Student: The target is cytidine deaminase from Fulvivirga.

Target sequence: MEGFNTYTNEGTLDPYFLKLINRARSVTNSSYSPYSNYRVGAALLLENGQILTGSNQENASYPAGLCAERVALFYAASSYPDQVIKAVAVVARSARETEFKPVSPCGICRQVVLEYEMKQGVPIQLIFQTQDKQWIITKNSRVLLPFCFDRDNL

Starting binder: GGDDAEDAANKAAMRYYMAQALRYNQQYKASGGRDERAYQRMERYQDQLFSVILRSGLYDSEEYLQSKALYYKYFQ

All structures and binding changes here are computed predictions, not laboratory measurements.

What is the predicted effect of the binder mutation Y72F on binding?

Tutor: Decline. Y72, on the binder's third helix, hydrogen bonds to the backbone of target E10 and L13 and rests against G11 and L18. Phenylalanine lacks the hydroxyl for those bonds, which may be why the variant cannot be placed reliably. The start remains the working design.

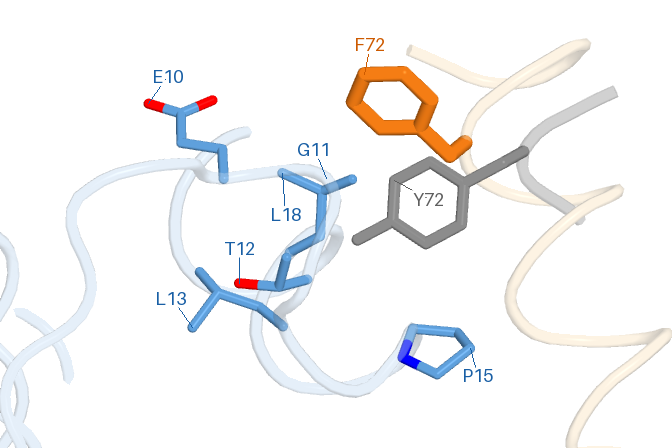
Y72F, with the old side chain gray, the new one orange, and target residues including E10, L13 and L18 blue. Each close-up shows one of several predicted models, with close polar atoms joined by dashes; the text counts only contacts that most of the models share.

Student: True or false: Y59E/Y71H/Y72K is predicted to favor binding.

Tutor: False; it should strongly disfavor it. Binder Y59, in a loop, grazes target Y16, while binder Y71 lies against target P15. Replacing these rings along with Y72 probably strips away packing, though no single mutation can be blamed.

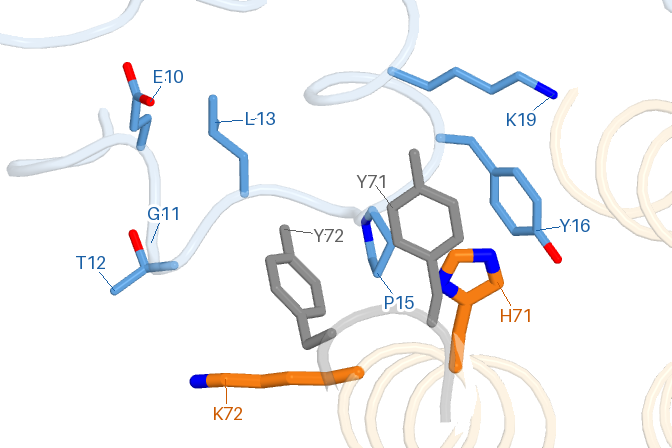
Y72K and Y71H near target G11, L13 and P15.

Student: If the working design acquires F50W/I53M, which way does modelled binding move?

Tutor: Far downward, most likely. On the binder's second helix, F50 covers target P15 and Y16, and binder I53 just brushes that tyrosine. Tryptophan may be too bulky here, but there is no dependable bound structure to check.

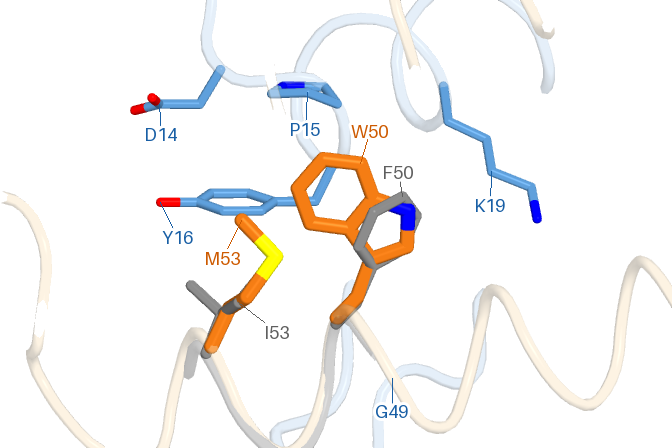
F50W/I53M laid onto the earlier design's pose, beside target P15 and Y16.

Student: Does F50I reduce predicted affinity?

Tutor: Yes, greatly. This step isolates binder position 50, and the complex becomes uncertain. A shorter, branched side chain presumably cannot reproduce the flat face that phenylalanine offers target P15 and Y16.

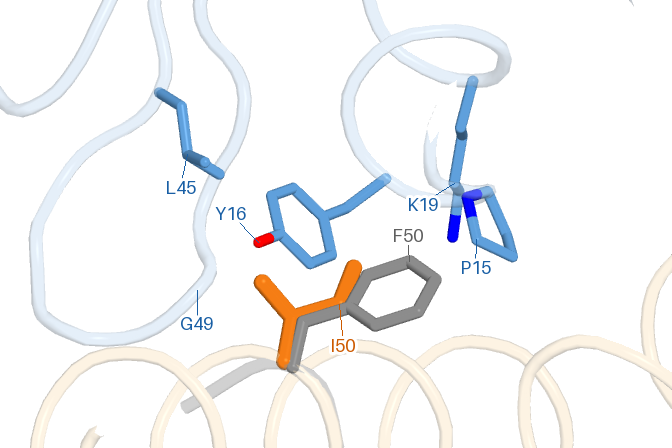
F50I with target P15, Y16 and K19.

Student: What is the forecast for R55K?

Tutor: Improvement. Arginine and lysine at this second-helix position both lean on target E47 and both are positive, so the contacts don't explain the gain. R55K joins the working design.

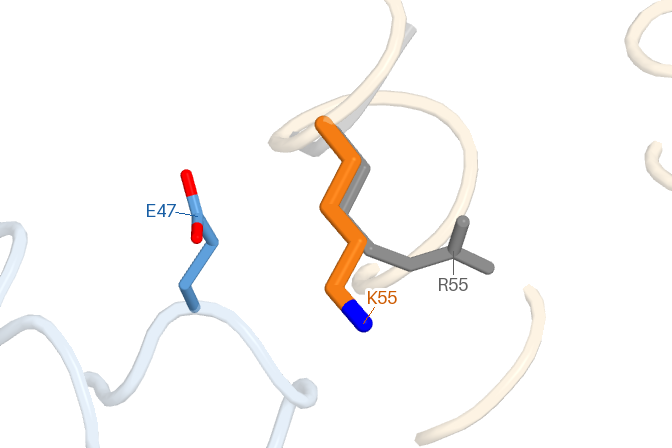
R55K beside target E47.

Student: Is it true that E43D/L54H/Y72D should favor binding?

Tutor: No; predicted binding falls sharply. Binder E43 forms salt bridges with target K19 and R23, and binder L54 nestles among target Y16, L45 and K86. Shortening the acid, putting a polar ring in a largely greasy spot, or losing the binder's Y72 ring could each contribute.

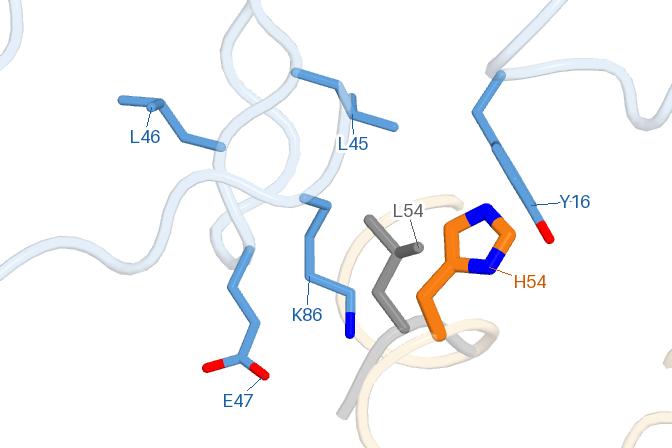
L54H laid onto the earlier design's pose, among target Y16, L45 and K86.

Student: Suppose it acquires D60E/Y72H. Where is binding expected to go?

Tutor: Upward, most likely, and both mutations are kept. Binder H72 still touches target G11 and hydrogen bonds to the L13 backbone, while binder loop position 60 has no lasting contact before or after. Elsewhere, binder F50 gains target K19, and binder Y64 loses its packing against target D14 and Y16. A compact polar ring may suit this exposed backbone, though the two mutations aren't separated.

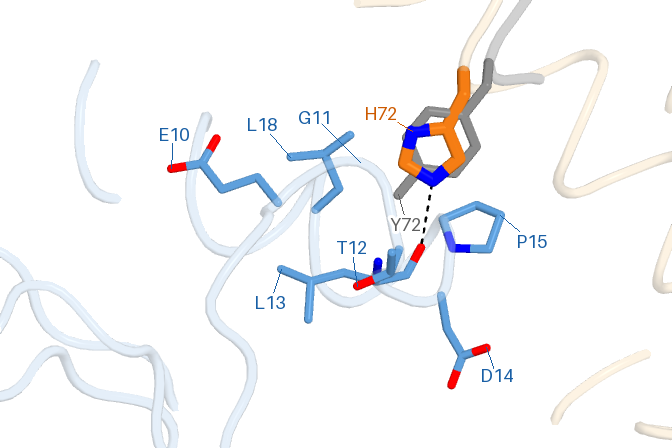
Y72H beside target E10, G11 and L13.

Student: Does K68N lower the computed affinity?

Tutor: Yes, by a lot. From the third helix, binder K68 hydrogen bonds to the target's T12 backbone, pairs with D14 and lies along P15. Asparagine is neutral and probably too short to do those jobs.

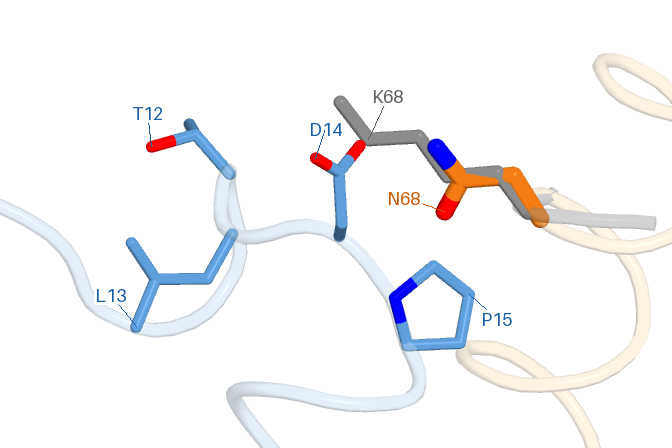
K68N with target T12, D14 and P15.

Student: Sum up the binding prediction for L54W/K55N.

Tutor: A steep decline. Binder L54 fits among target Y16, L45, E47 and K86, and binder K55 also meets that glutamate. Tryptophan plausibly overfills the space, although losing the lysine may matter too.

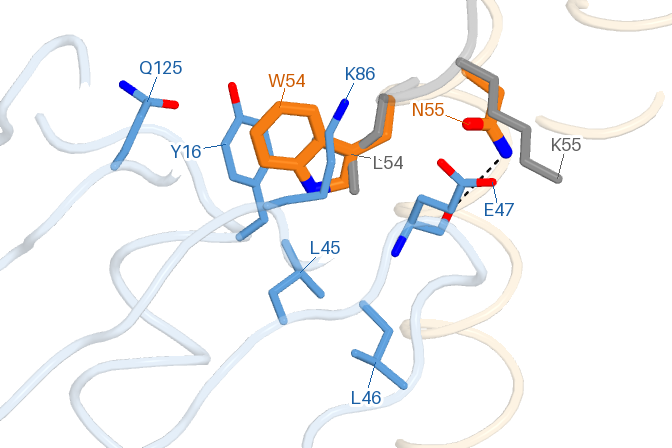
L54W/K55N near target Y16, L45, E47 and K86.

Student: True or false: F50P/L54I would improve modelled binding.

Tutor: False; it would be much weaker. Proline removes the ring that meets target P15, Y16 and K19, and tends to disrupt helices. Isoleucine reshapes the side chain facing target L45. Either could explain why no convincing complex emerges.

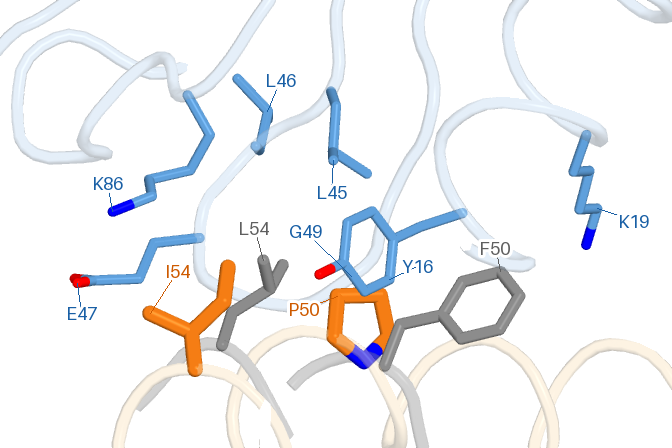
F50P/L54I laid onto the earlier design's pose, with target Y16, K19 and L45.

Student: With E43W/F50M, which direction would binding take?

Tutor: Sharply downward, the prediction says. The binder gives up E43's salt bridge to target K19 along with its own F50 ring. As with isoleucine, hydrophobicity alone may be insufficient at position 50, but the paired mutation clouds that reading.

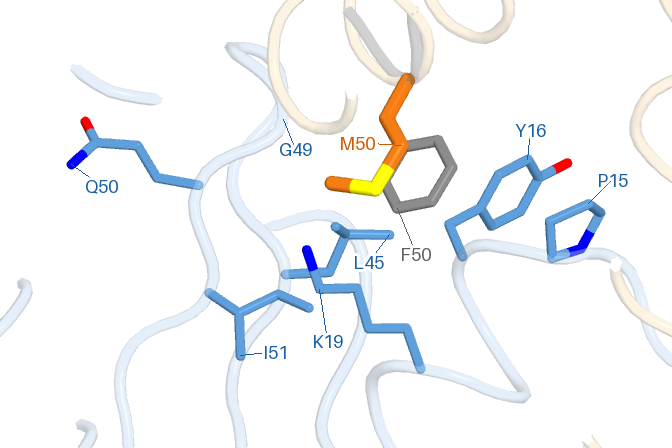
F50M laid onto the earlier design's pose, near target P15, Y16 and K19.

Student: Does Q46E/D47N/Q66E reduce the expected affinity?

Tutor: No, it raises it, and all three carry forward. On the second helix, binder position 46 trades a hydrogen bond to target K19 for a salt bridge and packing, while binder E43 loses its bridge to that lysine. Binder N47 touches target G49 as the aspartate does, and third-helix position 66 makes no steady contact either way. Binder S51 gains a hydrogen bond to the target's E47 backbone, and binder I53 settles against target Y16. The new charge pair is a plausible cause, though not isolated.

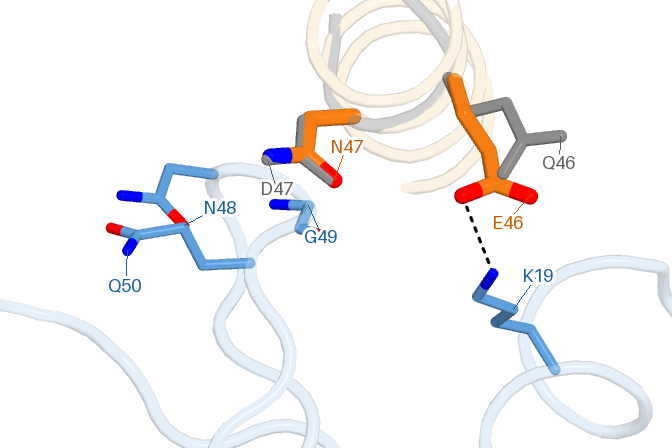
Q46E and D47N with target K19 and G49.

Student: Briefly, what is predicted for L54A/H72L?

Tutor: A large decline. Alanine probably leaves a gap beside target Y16 and L45. Leucine's side chain cannot make the hydrogen bonds that binder H72 now forms with the backbone of target G11 and L13.

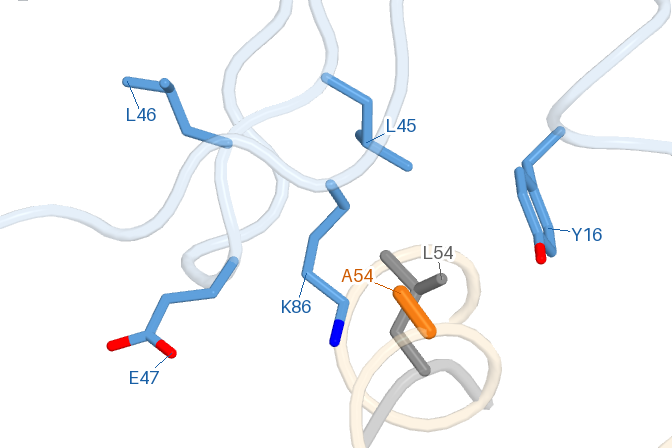
L54A among target Y16, L45 and K86.

Student: True or false: I53S/Y59N/F75M is expected to help binding.

Tutor: False; it should hurt considerably. Binder I53 presses against target Y16 and binder Y59 now hydrogen bonds to it, so smaller polar replacements may leave that ring uncovered. Binder F75, on the third helix, has no persistent contact, but its mutation cannot be ruled out.

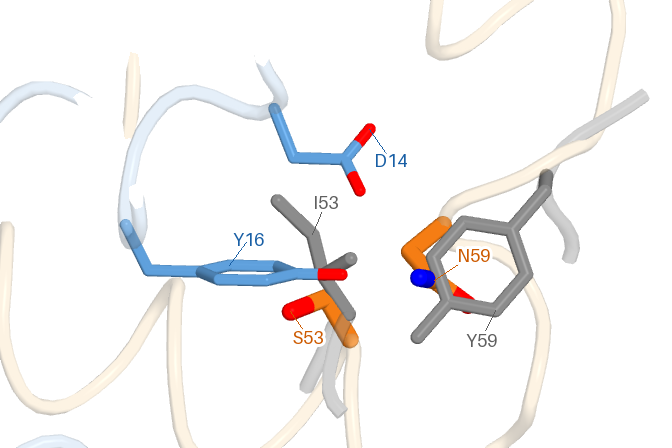
I53S and Y59N laid onto the earlier design's pose, near target D14 and Y16.

Student: If the next step is H72F, where does predicted binding head?

Tutor: Downward, most likely. Phenylalanine still touches target G11 but loses L18 and the backbone hydrogen bonds. Together with Y72F, this suggests that binder position 72 needs a hydrogen bond donor on its ring.

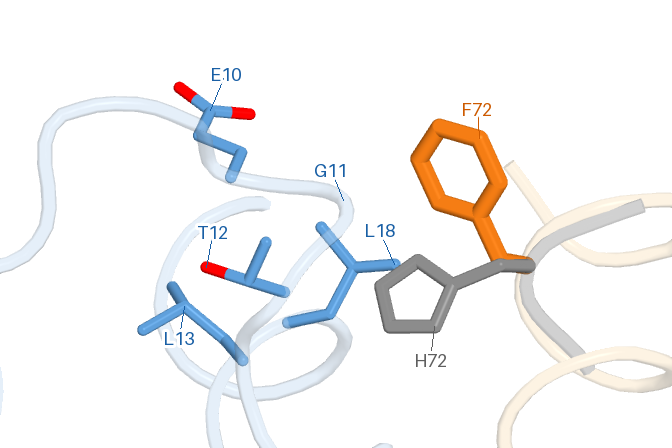
H72F beside target G11, L13 and L18.

Student: Does F50Y/Y59W/H72N weaken modelled affinity?

Tutor: Yes, severely. It adds a hydroxyl to the ring facing target P15 and Y16, alters the hydrogen bond partner of Y16, and shortens the side chain reaching target G11 and L13. Without a trustworthy bound structure, their shares are unclear.

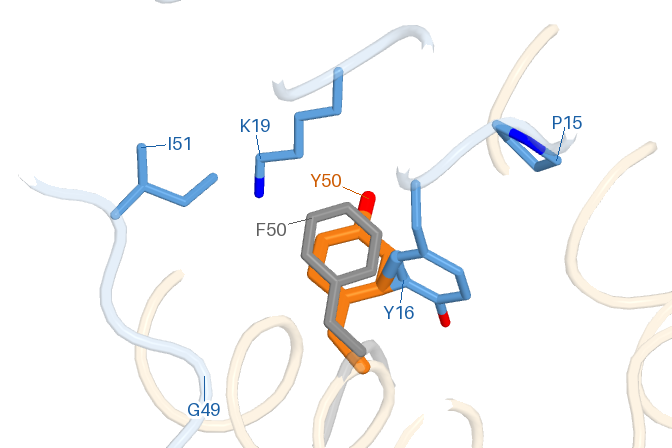
F50Y with target P15, Y16 and K19.

Student: A verdict on the predicted effect of G33E/L49F?

Tutor: Improvement. Binder L49, on the second helix, has no stable contact, whereas F49 reaches target P15. Binder loop position 33 stays unengaged. Binder Y59 also gains packing against target Y16, and binder K68 a salt bridge with target D14, while binder S51 loses its backbone hydrogen bond. Aromatic faces pack well against proline, so F49 may be responsible, but the mutations arrive together and both stay.

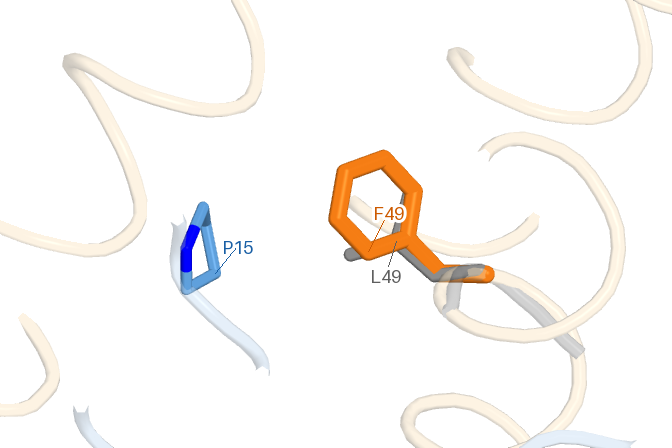
L49F beside target P15.

Student: True or false: K55T/Y71D should favor binding.

Tutor: False; predicted binding is far poorer. Binder Y71 covers target P15 and L18, so aspartate would bring a charge to a nonpolar patch. Threonine may also fall short of target E47, which binder K55 reaches.

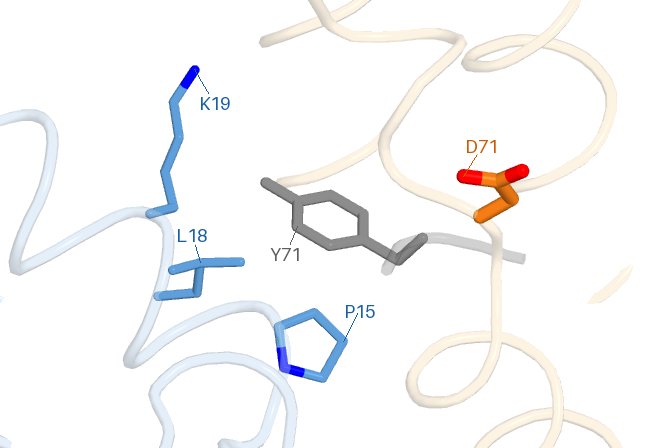
Y71D laid onto the earlier design's pose, near target P15 and L18.

Student: Which design comes out best overall?

Tutor: The one carrying G33E/Q46E/D47N/L49F/R55K/D60E/Q66E/Y72H. It has a confidently modelled interface and is predicted to bind far better than the start.

Its sequence: GGDDAEDAANKAAMRYYMAQALRYNQQYKASGERDERAYQRMERYENQFFSVILKSGLYESEEYLESKALYHKYFQ

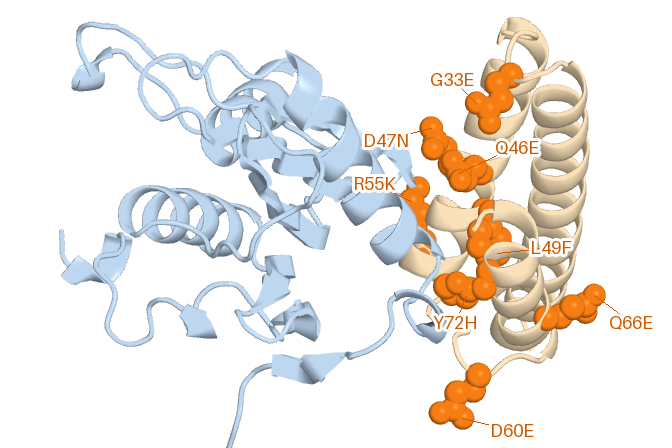
The final complex, with the target pale blue, the binder pale orange, and side chains that differ from the start as orange spheres.

Student: So what does this target want from a binder?

Tutor: The predictions favor a close hydrophobic cover over target P15 and Y16, built from binder F49, F50, I53, L54, Y59, Y64 and Y71. Phenylalanine looks best of the residues tried at 50, and leucine at 54, though 54 never changes alone.

Around that core, they favor polar partners with enough reach: lysine at binder 68 for target T12 and D14, a hydrogen bonding ring at binder 72 for the backbone near target L13, and glutamates at binder 46 and 43 for target K19 and R23. Only 68 and 72 among these have support from single mutations.

They disfavor isoleucine at binder 50, asparagine at 68 and phenylalanine at 72. Less directly, the combined mutations argue against resizing binder L54 or placing small polar or charged side chains in the hydrophobic cover.